User: The target is a hydrolase from Oceanospirillales.

Target sequence: MSKQEKGYQVIIFDWDGTLVDSTGRIVDSMQRAARDIGLAEVPDSAVQNIIGLGLPEAIKTVWPDIHADQLPVMSAAYAHYFVVDSQVGMDFFPEARDMLERLRSNYRLAVATGKSRKGLDRMLDDMAIRHCFDITRCADETKSKPNPQMLKEILVELDLQPEQALMVGDTSYDLDMAKAIGMDSVGMSHGAHDESVLLACGPRAICHSIQELELWIGTHG

Starting binder: SRRSRSRRERRKEAIASALYSMMLMLRRLARRTDDDDGDSPDSPALRAILKSLMAQIAQIILDHFF

Every effect reported here rests on a modelled interface, so structures and outcomes alike are computed, not measured.

For the first trial, how would a binder carrying Leu62 to Ile and Phe66 to Val fare against the starting design?

Reply: Likely on par, so the start remains the running best. Ile62, in the binder's second helix, keeps leucine's contacts with target Pro72, Ser75 and Ala76. At the binder's tip, the smaller Val66 holds on to target Ala79 but gives up His80, Val83 and Val84, while its backbone gains a hydrogen bond to target Ser116.

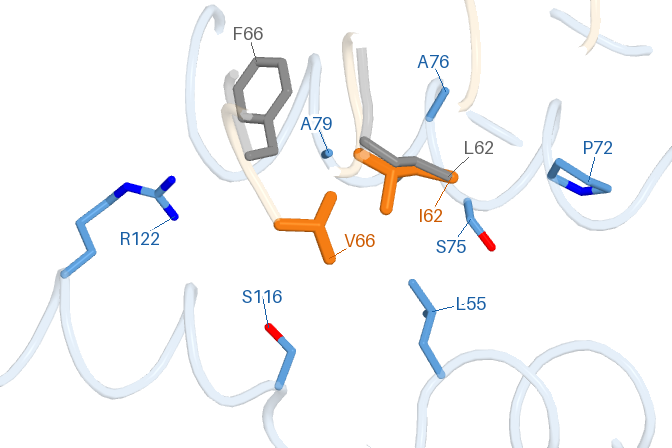
Leu62 to Ile and Phe66 to Val near target Pro72, Ala76, Ala79 and Ser116, with old side chains gray, new ones orange and target residues blue. Only one of the repeated predictions is pictured each time, with dashes for its possible hydrogen bonds; the text counts only contacts that most of the models share.

User: Does binding get worse or better with Met54 to Thr and Phe65 to Leu?

Reply: Better, the model predicts, and this becomes the running best. Position 54 only grazes target Val73 either way. Phe65 hardly reached target Arg122, whereas Leu65 hydrogen-bonds to it through the backbone and settles against target Ala79, Val83 and Val84. Binder Met23 loses target Ala76. Leucine's fit to that hydrophobic patch plausibly helps, but neither swap is tested alone.

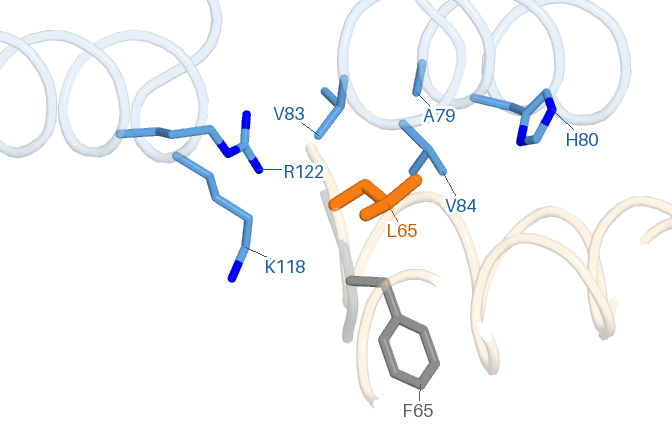
Phe65 to Leu beside target Ala79, Val83, Val84 and Arg122.

User: Does Leu62 to Ile on its own reduce affinity?

Reply: No, predicted affinity seems steady, and Leu62 stays. Both isomers rest on target Pro72, Ser75 and Ala76, so this surface appears indifferent to where the side chain branches.

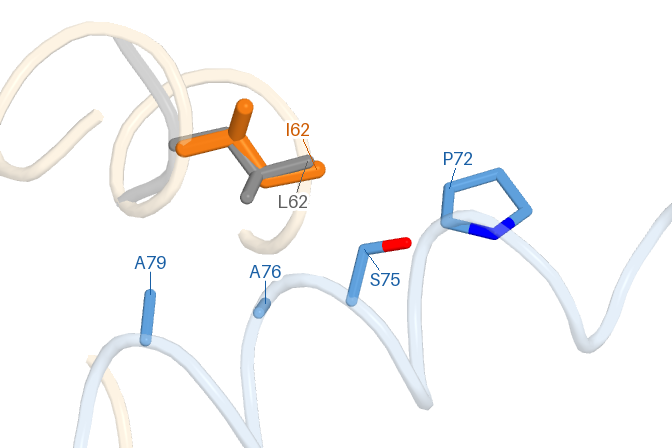
Leu62 to Ile beside target Pro72, Ser75, Ala76 and Ala79.

User: What is the expected outcome of Ala16 to Leu?

Reply: Probably improved binding in the model, and the swap is carried forward. Alanine, in the binder's first helix, scarcely reaches target Val84; leucine lies against it, presumably burying more hydrophobic surface. Elsewhere, binder Phe66 trades a backbone hydrogen bond to target Ser116 for packing there, and binder Ala58 loses target Pro72.

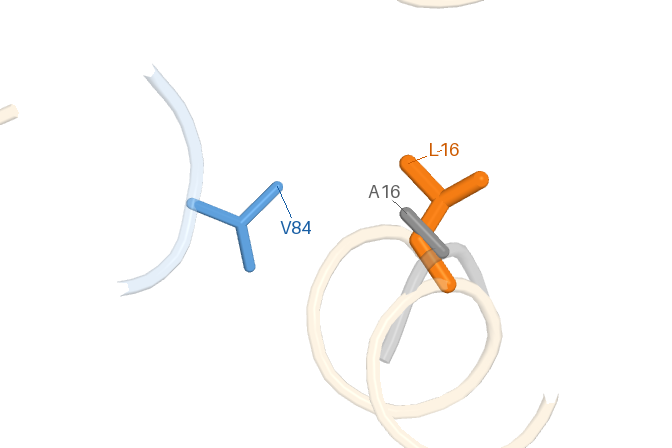
Ala16 to Leu beside target Val84.

User: Would Ala58 to Gln improve on the running best?

Reply: No, it is a predicted setback, so Ala58 stays. This second-helix alanine sits on target Val73, and glutamine reaches Pro72 as well. Added contact need not help: a larger, polar side chain may be a poor match for these nonpolar neighbors.

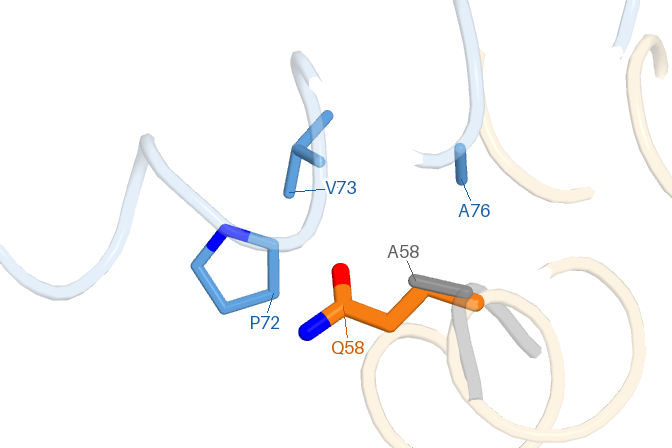
Ala58 to Gln beside target Pro72, Val73 and Ala76.

User: How would a binder with Arg31 to Val and Ala58 to Pro fare?

Reply: Likely worse than the running best, and both are dropped. Val31 loses arginine's faint touch on target Gln70. Pro58 meets target Pro72 and Val73, but binder Leu16 comes off target Val84, and binder Phe66 off target Ser116. Proline lacks the backbone hydrogen that helices rely on and may distort this one, though the trial cannot separate the swaps.

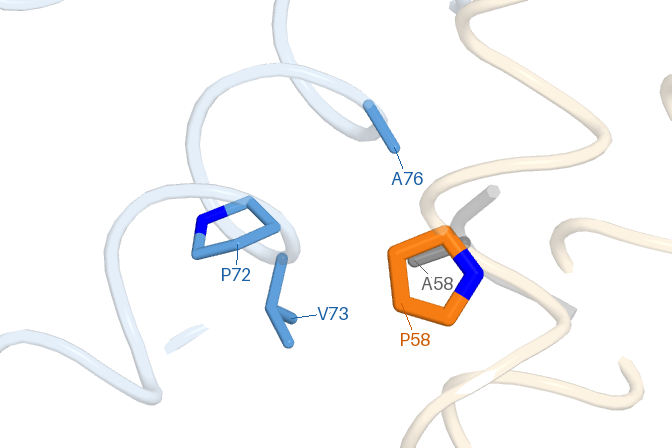
Ala58 to Pro beside target Pro72, Val73 and Ala76.

User: Is binding worse or better with His64 to Leu?

Reply: Most likely neither, so histidine remains. Both side chains merely brush target Lys118 and Arg122, which suggests leucine finds little to bury. Binder Ala58 regains target Pro72 without evident benefit.

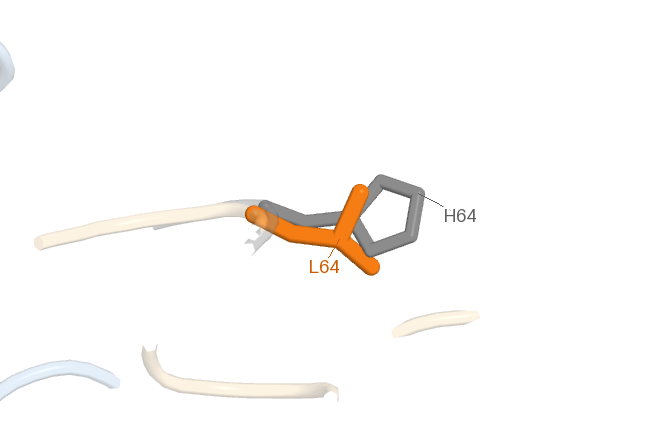
His64 to Leu, with no target residue close enough to draw.

User: Does Glu13 to Leu reduce affinity?

Reply: No, computed affinity holds about level, and the swap is not kept. Either residue leans from the first helix onto target Val84. Simply exchanging a charge for a hydrophobic group seems insufficient here.

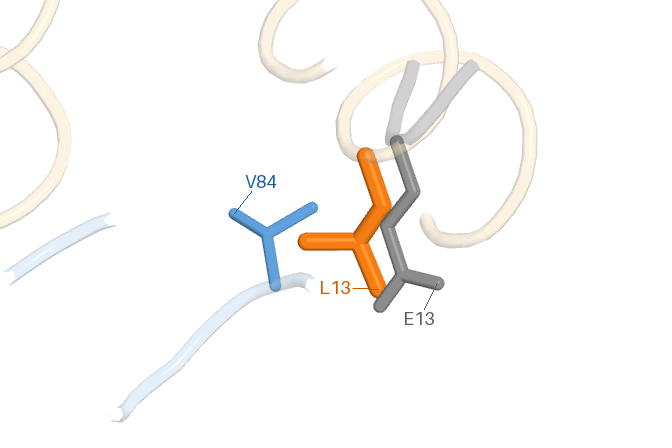
Glu13 to Leu beside target Val84.

User: What is expected of Glu13 to Tyr with Phe66 to Val?

Reply: Probably stronger binding, by prediction, giving a new running best. Tyr13 covers target Val83 as well as Val84. Phe66 had come to lie on target Leu55 and Ser116, while Val66 only skims that area. Binder Arg3 gains a hydrogen bond to the backbone of target Asp126, although binder Glu9 comes near that residue's like charge. The ring's wider reach is a plausible explanation, but neither swap is isolated.

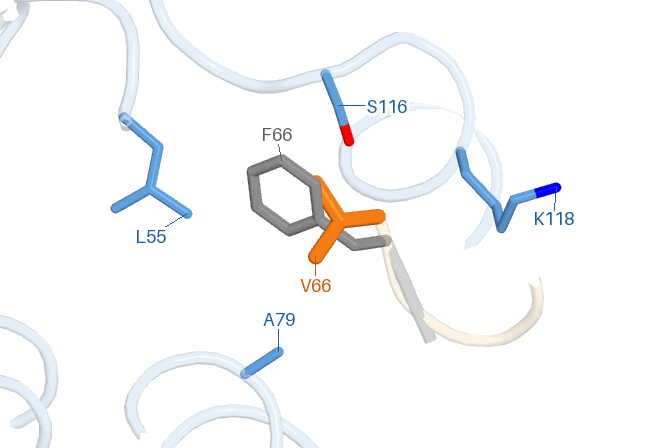
Phe66 to Val near target Leu55, Ala79, Ser116 and Lys118.

User: Would Leu24 to Asn and Arg31 to Leu be an improvement?

Reply: No, the model sees a lateral change, and neither is adopted. These first-helix swaps loosen the packing of position 24 on target Asp36 and remove the light touch of position 31 on target Gln70. Binder Arg27 gains a hydrogen bond to the Asp36 backbone, perhaps compensating, while binder Arg3 loses its bond to target Asp126.

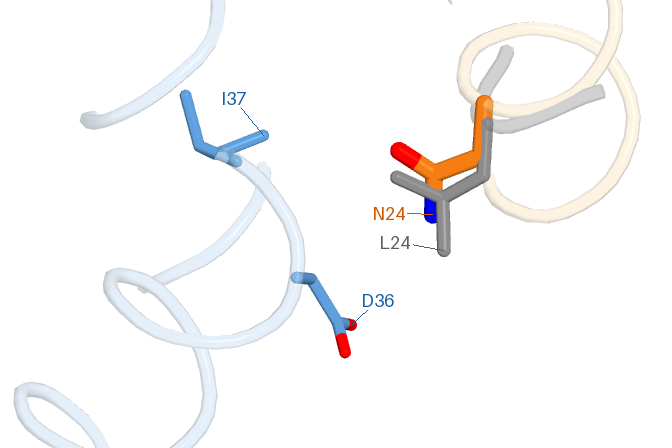
Leu24 to Asn beside target Asp36 and Ile37.

User: How would Arg27 to Val fare?

Reply: Likely level with the running best, which stands. Arginine lies against target Ile37 and hydrogen-bonds to its backbone; valine does neither and just grazes target Val73. Binder Thr54 closes onto Val73, and the Arg3 bond again disappears. Those hydrogen bonds appear dispensable.

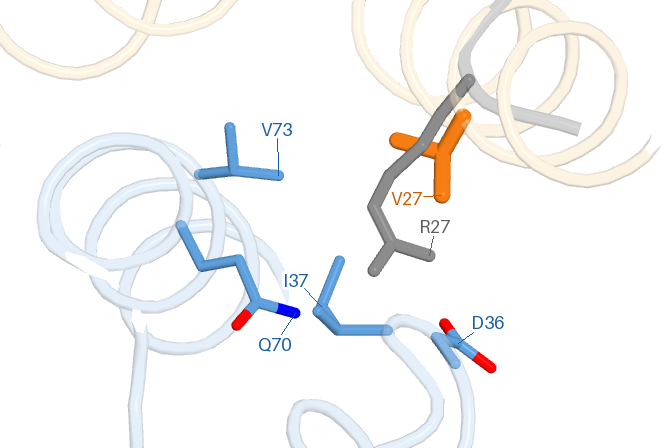
Arg27 to Val near target Asp36, Ile37, Gln70 and Val73.

User: Does binding get worse or better with Arg5 to Pro?

Reply: Neither, in the prediction, so Arg5 stays. From the binder's opening loop, arginine hydrogen-bonds to the backbone of target Val83 and Val84. Proline makes no lasting contact, and the Arg3 bond goes too. The contacts do not explain why this costs so little.

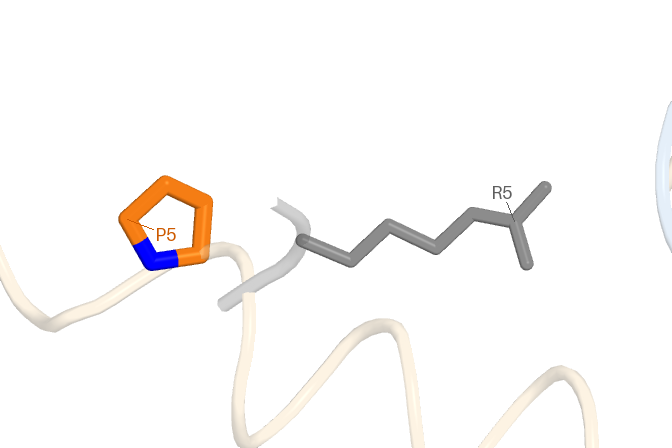
Arg5 to Pro, with the old binder laid onto the new pose and no target residue close enough to draw.

User: Do Asp37 to Gly and Leu62 to Ile reduce affinity?

Reply: No, modelled affinity seems steady, and the running best is unchanged. Binder position 37 lies in a loop with no stable target contact either way, and Ile62 preserves leucine's contacts. Binder Ala58 picks up target Pro72 as binder Leu16 slips off target Val84.

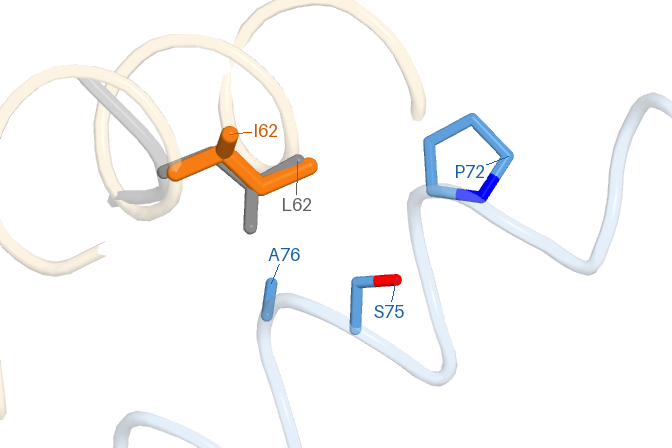
Leu62 to Ile beside target Pro72, Ser75 and Ala76.

User: What is the expected outcome of Leu62 to Ile alone in this background?

Reply: Probably unchanged binding, so leucine is retained. Position 62 keeps its partners, the same shifts at binder Ala58 and Leu16 recur, and the Arg3 bond is lost. The isomers again look interchangeable.

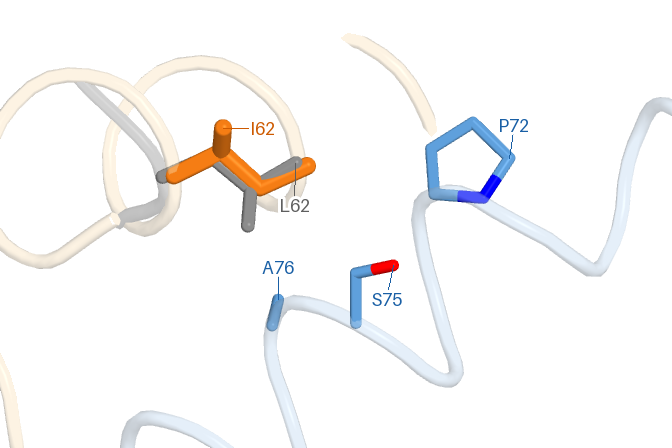
Leu62 to Ile against target Pro72, Ser75 and Ala76.

User: Would Asp63 to Glu and Val66 to Ile improve the running best?

Reply: No, they are predicted to be a sideways move and are left out. Ile66 rests more firmly on target Ala79, but Glu63 loses the hydrogen bond that the Asp63 backbone makes to target Lys118, and the Arg3 bond drops out. Small gains and losses may cancel.

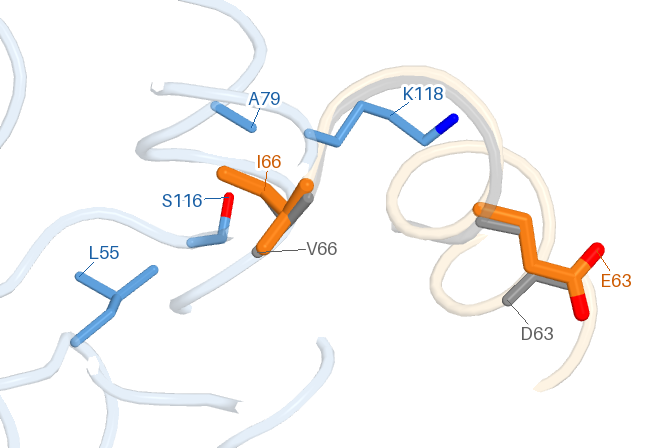
Asp63 to Glu and Val66 to Ile near target Leu55, Ala79, Ser116 and Lys118.

User: Which design is best overall, and what does this target want?

Reply: The best carries Glu13 to Tyr, Ala16 to Leu, Met54 to Thr, Phe65 to Leu and Phe66 to Val. It is predicted to bind far better than the start, with a confidently modelled interface.

Final binder: SRRSRSRRERRKYAILSALYSMMLMLRRLARRTDDDDGDSPDSPALRAILKSLTAQIAQIILDHLV

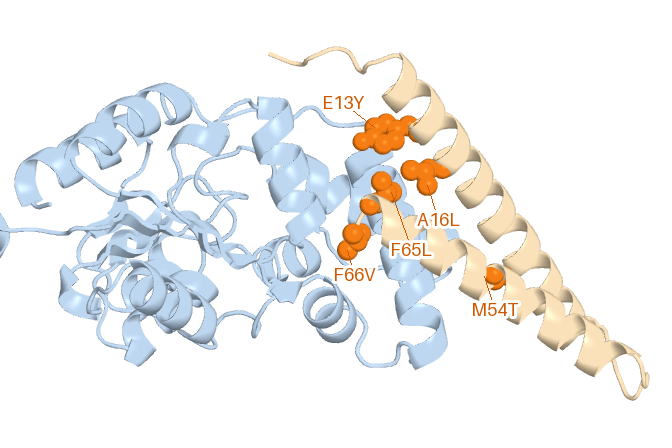
The final complex, with the target pale blue, the binder pale orange and side chains that differ from the start as orange spheres.

The predictions favor hydrophobic coverage of the target helix running from Pro72 to Val84. Binder Tyr13, Leu16 and Leu65 gather around target Val84, though only Leu16 shows its benefit alone. Along the same helix, binder Met23, Ala58 and Ile61 supply nonpolar contacts, and position 62 accepts leucine or isoleucine. Binder Tyr20, never varied, lies on target Ala77, His80 and Tyr81 and hydrogen-bonds to Asp36.

The hydrogen bonds from binder Arg3, Arg5 and Arg27 seem to matter less, and added hydrophobicity at binder position 64 brings no clear gain. At binder position 58, the predictions favor keeping a small, helix-friendly alanine and avoiding glutamine and probably proline.